Q: The target is ribosome-binding factor A from Clostridia, possibly only one domain of it. The binder is a two-helix minibinder of 72 residues.
Target sequence: MAVIESEFKKALSEVISEMKDPRISGMTSVTRIEISRDLSCAKAYISVYDDEKKKKSTFETLAHAEHFIKNEIGSKISIRRLPEIRFIPDYSIEYGSRINELLKKV
Starting binder: SEVDEIIRELRKLEHHIKIIEDNLNRMAKKMKSADDEDLEELEERYRKYKKLLKIMKKEYKKFLAKLAKLLQ

Backbone model:
Amino acid sequence: MAVIESEFKKALSEVISEMKDPRISGMTSVTRIEISRDLSCAKAYISVYDDEKKKKSTFETLAHAEHFIKNEIGSKISIRRLPEIRFIPDYSIEYGSRINELLKKV
Amino acid sequence: SEVDEIIRELRKLEHHIKIIEDNLNRMAKKMKSADDEDLEELEERYRKYKKLLKIMKKEYKKFLAKLAKLLQ
Repeated sequence: MAVIESEFKKALSEVISEMKDPRISGMTSVTRIEISRDLSCAKAYISVYDDEKKKKSTFETLAHAEHFIKNEIGSKISIRRLPEIRFIPDYSIEYGSRINELLKKV
Repeated sequence: SEVDEIIRELRKLEHHIKIIEDNLNRMAKKMKSADDEDLEELEERYRKYKKLLKIMKKEYKKFLAKLAKLLQ
């Protein structure tokens, strides 16, 4: 599972970075992937190092684009079953908000 | 406890620092083969991540110093 989760994380990170949708923050990072043993579901933990408005639009856009993202990942990695992806805010989001405020003041 | 809280903050910062360093490495590789339009976007994003990394490393040092003071 660790090898598959690592490969999925890399592929997901690449797909997100290549998406040109302005509603997705360029400061979006995949922090952790948890894939179910039967490969039916992948929990993708996401940190968005941006303001709350951009953070919200990022998660909404990622959720709406799940099918596209899933297919793009399928073209980048060899996996027996391509899981459904759930995009979950990383619980250390407090760092993102605080850091975003510091970035604005600089 | 205050020590436990600081250790928790240090662990979170280490995790994000590693992620940001990995992102920077991937962007540096992509910039070698990017066309002009993609390169401009990648360079801006790279600058923002570099700034974020600097801020997080500064925060890490602050928490580490606070921990050291508490353990005196």
What does the site look like, and how solid are the results?

A: This protein helps the small ribosomal subunit mature. The site combines a helix with charged and polar residues (K9, E14, S17, E18), strand residues T28 to T31, loop residues such as M27, Y49, D50, S92 and I93, and a greasy patch near the C-terminus (I99, L102, L103, V106). Binder helix 1 covers the strand and the S92 loop, while helix 2 runs from K20 past M27 to the greasy patch. Structures and outcomes alike are computed by a prediction model, and no experiment has tested them.

Q: The first step makes K12M, H15L, D38V and I55Y together. What do the old residues do?

A: K12 sits loosely by the target's S92, H15 hydrogen-bonds to the backbone of T31, D38 forms a salt bridge with K20, and I55 lies against L102 and L103. The set is expected to hurt, so the incumbent stays. M12 and Y55 both reach Y95, but L15 only rests on T31 and V38 has no charge to offer K20. Those two polar losses may outweigh the added contact, though the four are not separated.

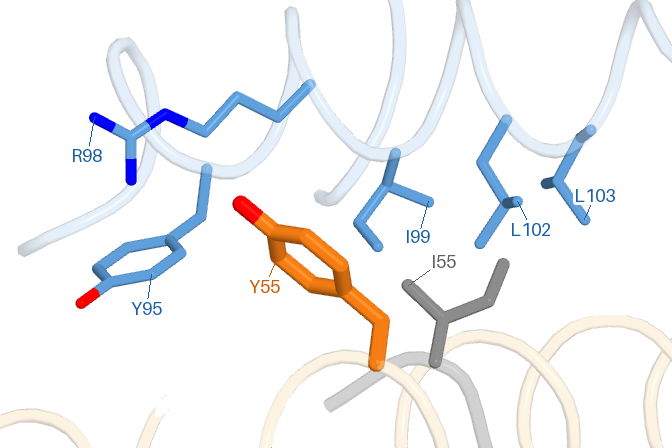
Close-up of I55Y, with the old side chain gray, the new one orange, and target residues Y95, R98, I99, L102 and L103 blue. In every panel, a dashed line is a polar contact in that particular model; some don't hold up in repeat predictions, and the text doesn't count them.

Q: Next come E9M and H16K, both on helix 1. What is there beforehand?

A: E9 is only loosely near Y95. H16 is busier, hydrogen-bonding to the target's Y49 and S92 and lying against both. The pair is computed to be strongly unfavorable and is dropped. The model no longer settles on a definite bound arrangement, so no new contacts can be read. One plausible factor is that lysine lacks histidine's aromatic ring.

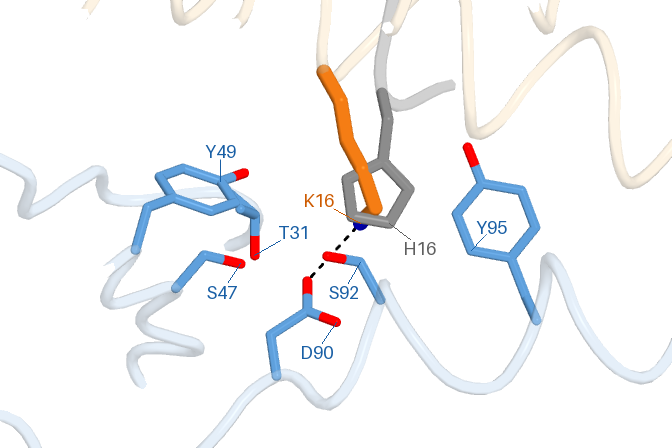
Close-up of H16K with target residues T31, S47, Y49, D90, S92 and Y95.

Q: What about K12N alone?

A: K12 is a light neighbor of S92. The substitution is expected to make almost no difference, and the incumbent is kept. N12 sits loosely by G96 and I99. Elsewhere, H15 trades the T31 backbone for D90, L52 gains L103 and V106, L13 leaves Y95, and K30 loses its salt bridge with E18. Gains and losses may roughly cancel.

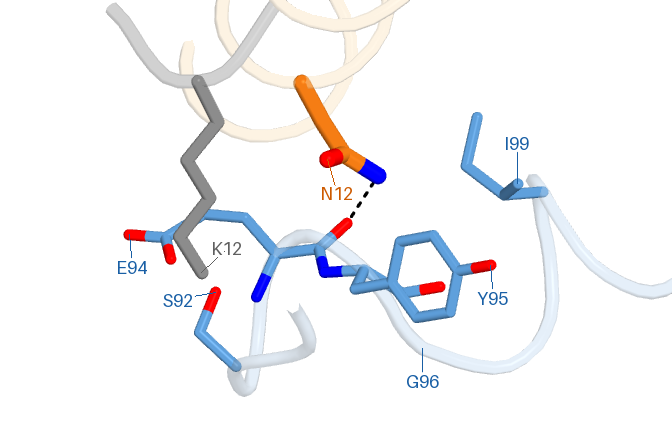
Close-up of K12N with target residues S92, E94, Y95, G96 and I99.

Q: And L13V with L52A, which trim one leucine on each helix?

A: L13 lies against Y95, and L52 fills space beside M27, Y49 and I99. Trimming both is computed to be very unfavorable, and the incumbent stands. The predicted pose dissolves, leaving no contacts to compare. Lost greasy surface is a likely cause, but the step cannot say which leucine matters more.

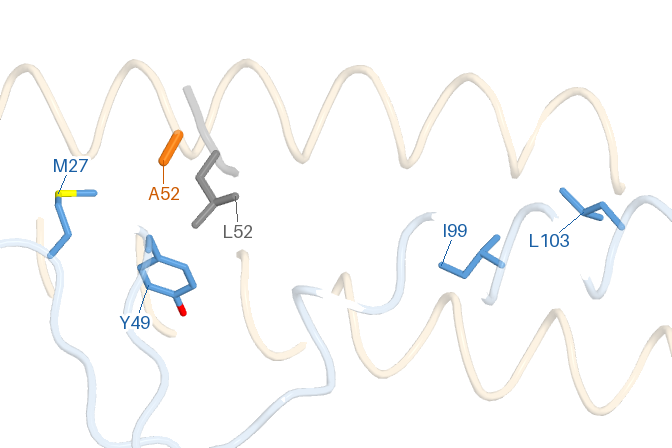
Close-up of L52A with target residues M27, Y49, I99 and L103.

Q: The next step pairs I19V with Y49F. What does the binder's tyrosine do?

A: It lies against the target's M27 and Y49 and hydrogen-bonds to S29 and the backbone of T28. I19 rests on T31. Together the substitutions are expected to help, and both are carried forward. V19 keeps T31, and F49 keeps M27 and Y49 without the hydrogen bonds. Perhaps a purely greasy ring suits M27 better than one with a hydroxyl to satisfy, but the pair is not separated.

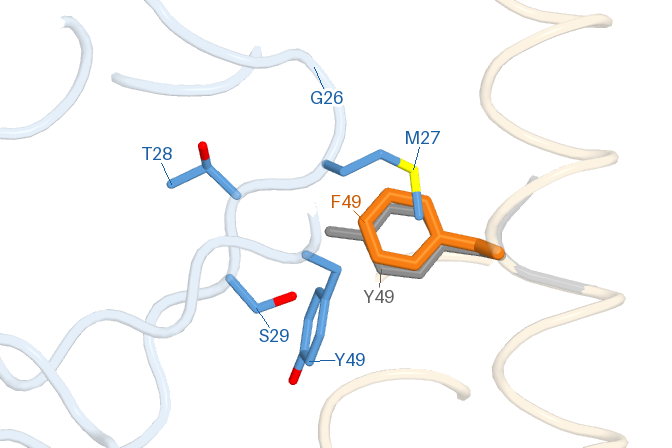
Close-up of Y49F with target residues G26, M27, T28, S29 and Y49.

Q: On that new incumbent, V19L, K30L, D38N and L52I are tried. What is at stake?

A: V19 touches T31, K30 hovers near S17 and E18, D38 pairs with K20, and L52 lies against Y49 and L103. The group is computed to be unfavorable and is not adopted. L19 still meets T31 and L30 rests on S17, but N38 no longer pairs with K20 and I52 loses L103. Removing the charge at 38 is one likely cost among several changes.

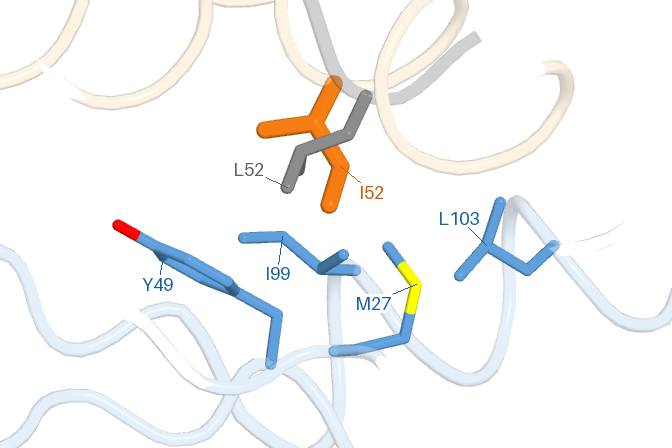
Close-up of L52I with target residues M27, Y49, I99 and L103.

Q: Now E9M returns, with K30R, K48R and M56L. Where do these sit?

A: E9 has no steady partner, K30 is loosely near S17 and E18, K48 lies along M27, and M56 meets Y49. This set is expected to help, and all four become part of the incumbent. R30 hydrogen-bonds to S17 and its backbone, R48 keeps M27 and adds a salt bridge with D50, L56 shifts to I93, and M9 sits lightly by S92. The new polar contacts from the two arginines are a reasonable explanation, though not an isolated one.

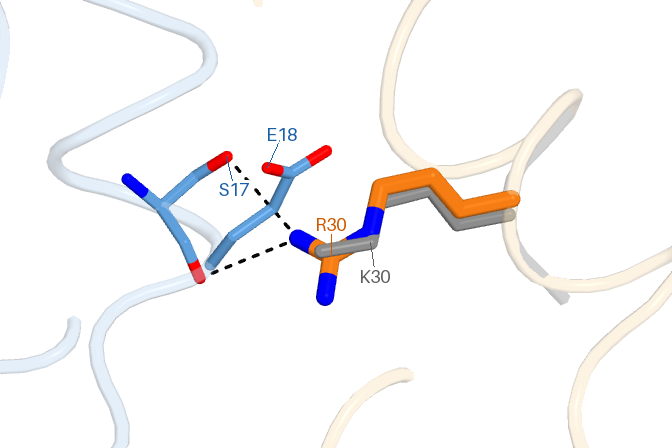
Close-up of K30R with target residues S17 and E18.

Q: Does M9Y alone change anything?

A: M9 has only its light contact with S92. The substitution comes out roughly level, so methionine stays. Y9 does reach I93, while E59 lets go of L102. One contact gained and one lost fits a neutral result.

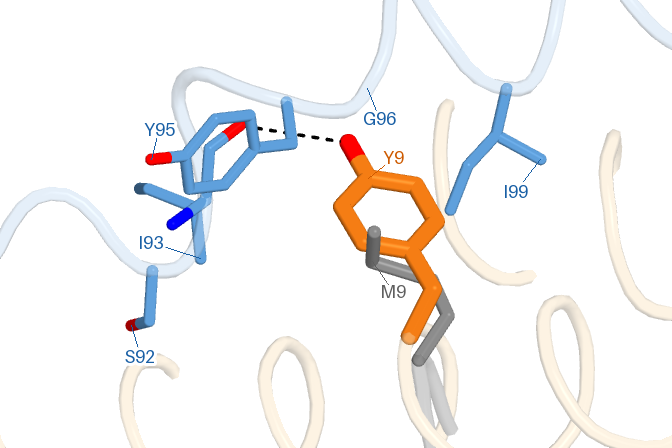
Close-up of M9Y with target residues S92, I93, Y95, G96 and I99.

Q: What if M9Y is joined by N23Y, L52I and E59N?

A: N23 hydrogen-bonds to S29, L52 touches Y49 and V106, and E59 pairs with R98 while lying on I99 and L102. The combination is expected to hurt badly, and the incumbent remains. Y9 gains G96 and I99, but Y23 is only near S13 and S17, I52 loses V106, and N59 touches nothing steadily. Since M9Y alone is neutral, the trouble probably lies among the other three.

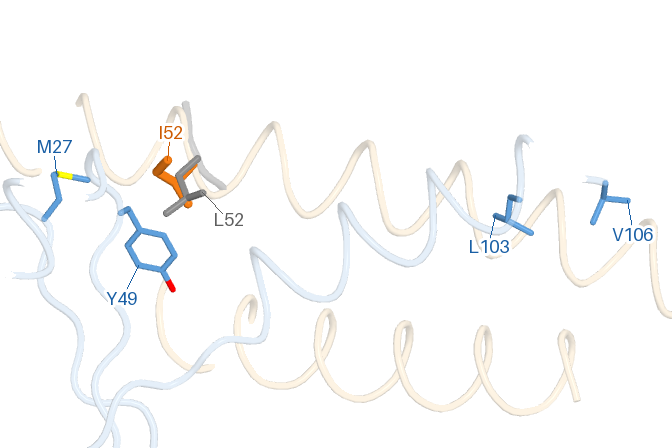
Close-up of L52I with target residues M27, Y49, L103 and V106.

Q: And M9Y with H16M, R45Q and R48I?

A: H16 bonds to Y49 and S92 and lies on I93. R45 hydrogen-bonds to the backbone of S17 and covers G26, and R48 combines M27 with the D50 salt bridge. M9 is still lightly placed. The prediction is heavily unfavorable, and nothing is kept. The bound pose is lost, so the new side chains have no readable contacts. Three polar anchors disappear at once, which may be too much, but the share of each is unknown.

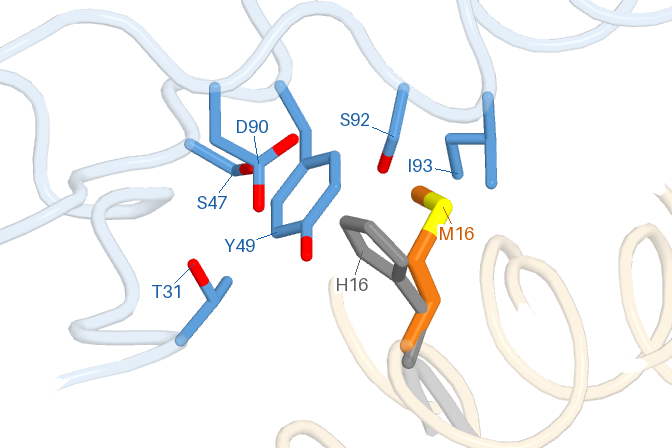
Close-up of H16M, laid onto the earlier design's pose, with target residues T31, S47, Y49, D90, S92 and I93.

Q: The next group is H15L, V19A, F49V and K51R. What is being replaced?

A: H15 holds the T31 backbone and rests on T31, V19 lightly touches the strand, F49 covers M27 and Y49, and K51 hydrogen-bonds to the backbone of K105. The group is computed to be far worse than the incumbent, which stays. A19 meets T31, but L15 and R51 make only light contact and V49 keeps M27 alone. Valine's smaller, non-aromatic side chain may be part of the problem.

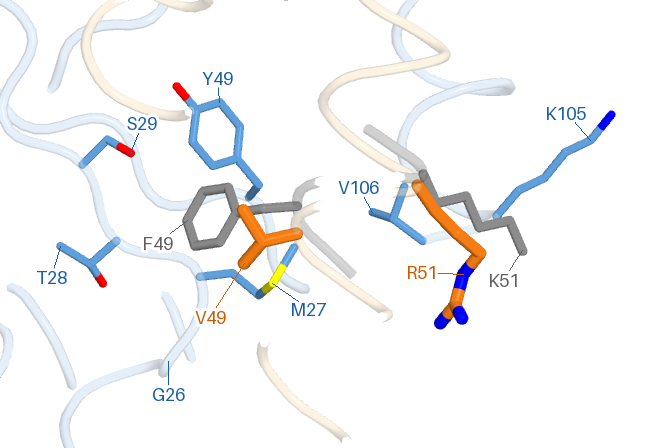
Close-up of F49V and K51R with target residues G26, M27, T28, S29, Y49, K105 and V106.

Q: L13V and V19A are tried as a pair. What do they touch?

A: L13 is lightly against I93, and V19 brushes K9 and the strand. The pair is expected to hurt and is set aside. V13 stays near I93 and A19 rests on T31, yet H15 loses T31 entirely and R45 loses the S17 backbone. Smaller side chains may let helix 1 shift, despite a new salt bridge between D22 and K9.

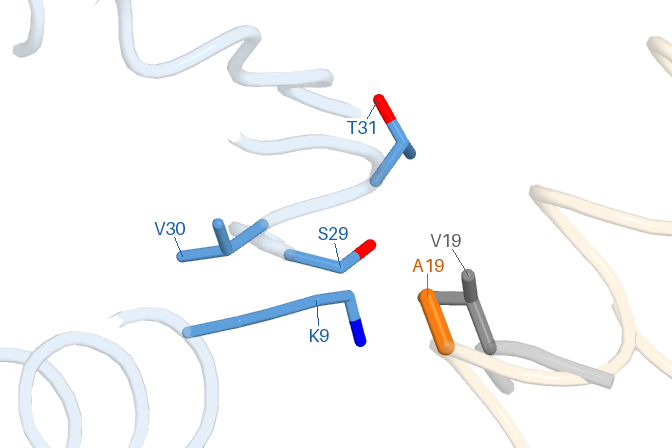
Close-up of V19A with target residues K9, S29, V30 and T31.

Q: What about H15N by itself?

A: H15 both hydrogen-bonds to the T31 backbone and lies on T31. Asparagine here is computed to be favorable, and it joins the incumbent. N15 keeps the hydrogen bond but not the broader contact, and R48 gains a bond to the backbone of V106. A small polar side chain seems sufficient, though the local contacts don't fully explain the gain.

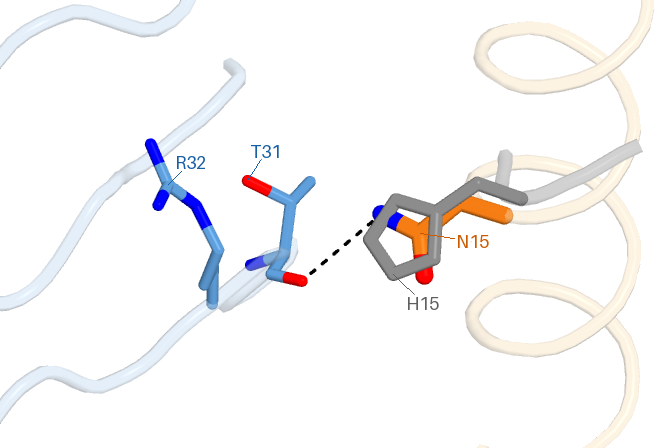
Close-up of H15N with target residues T31 and R32.

Q: And R48L, also alone?

A: R48 lies against M27 and V106, pairs with D50 and hydrogen-bonds to the V106 backbone. Leucine is expected to hurt, so arginine stays. L48 retains only M27. The likely reason is simple: leucine cannot replace the charge or the hydrogen bond.

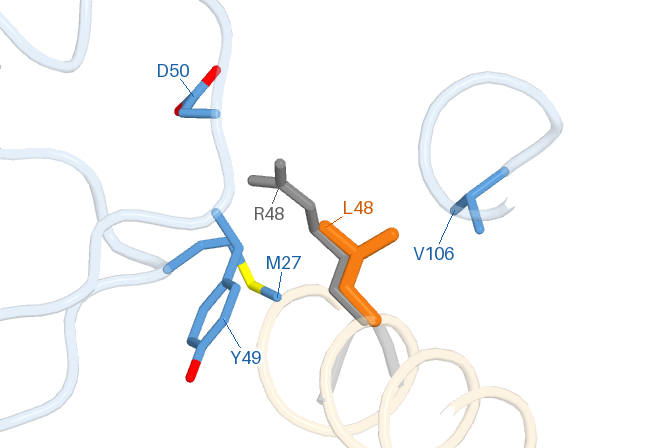
Close-up of R48L with target residues M27, Y49, D50 and V106.

Q: R26E, R30N, K51R and E59D come next. What do those positions hold?

A: R26 lies against S13 and E14, R30 bonds to S17 and covers E18, K51 holds the K105 backbone, and E59 rests on I99. The set is computed to be severely unfavorable and is rejected. E26, N30 and R51 find no steady partner, while D59 gains a hydrogen bond to Y95. Swapping positive for negative charge near E14 probably hurts, among other losses.

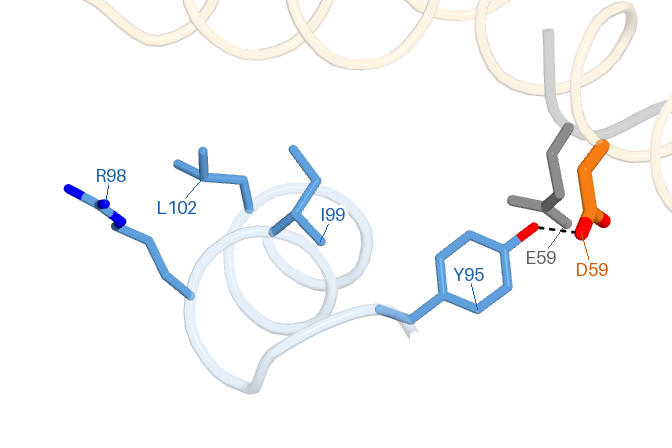
Close-up of E59D with target residues Y95, R98, I99 and L102.

Q: Then K12H, I20T, D22E and E59A?

A: K12 rests on S92, I20 on Y49 and E59 on I99, while D22 has no steady partner. Together they are expected to help, and all four are carried forward. H12 keeps S92, A59 keeps I99, and E22 forms a salt bridge with K9, though T20 loses Y49. The added charge pair is a plausible contributor, but no single substitution can claim the gain.

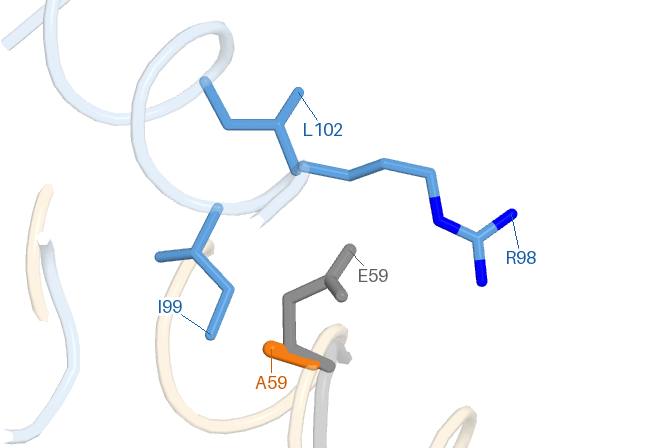
Close-up of E59A with target residues R98, I99 and L102.

Q: And H16N, D38E, F49K and K62Y?

A: H16 bonds to Y49, D90 and S92 and touches I93, D38 pairs with K20, F49 covers M27, and K62 sits near the like-charged R98. The group is computed to be deeply unfavorable, so the incumbent is unchanged. No definite pose survives. Placing a charged lysine against greasy M27 is one likely fault, but the four are not separated.

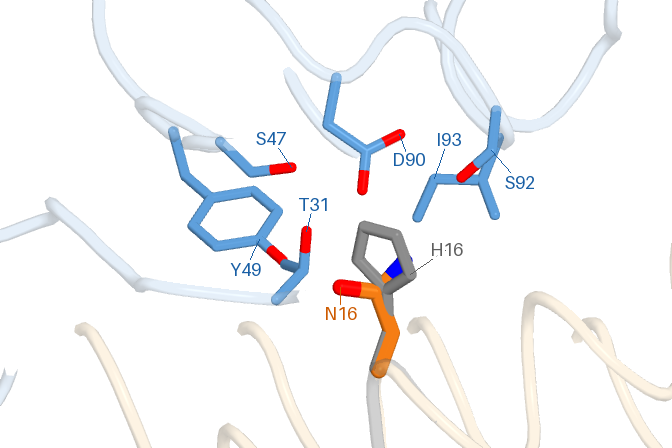
Close-up of H16N, laid onto the earlier design's pose, with target residues T31, S47, Y49, D90, S92 and I93.

Q: Which design is best overall?

A: The incumbent completed by K12H, I20T, D22E and E59A, which is predicted to be far better than the start. It also carries E9M, H15N, I19V, K30R, K48R, Y49F and M56L.
Final binder: SEVDEIIRMLRHLENHIKVTEENLNRMAKRMKSADDEDLEELEERYRRFKKLLKILKKAYKKFLAKLAKLLQ

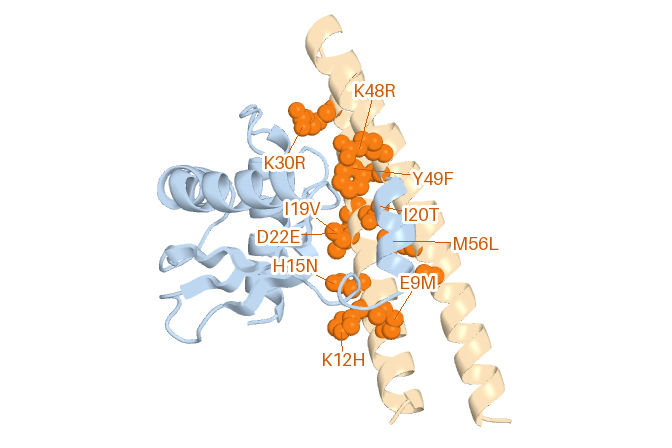
The whole final complex, target pale blue and binder pale orange, with side chains that differ from the start as orange spheres.

Q: What does this target want from a binder?

A: The predictions favor a greasy core with polar anchors around it. At 49, an aromatic ring over M27 is favored, and the groups bringing valine or lysine there fare badly. Leucine at 52 looks best kept, since alanine and isoleucine appear only in losing groups, as does valine at 13. Position 48 wants arginine for D50, the clearest lesson because leucine is tested alone. Position 15 favors a small polar side chain that reaches the T31 backbone, and asparagine is also tested alone.

Histidine at 16 seems important for Y49, D90 and S92: lysine, methionine and asparagine each arrive in groups that lose the pose. Arginine at 30 suits S17 and E18, and aspartate at 38 suits K20, though both rest on grouped evidence. Positions 9 and 12 are more forgiving, as M9Y and K12N alone change little. What to avoid, on these predictions, is stripping charge from the anchors facing K20 and D50, placing negative charge near E14, or shrinking the side chains that cover M27 and the C-terminal patch.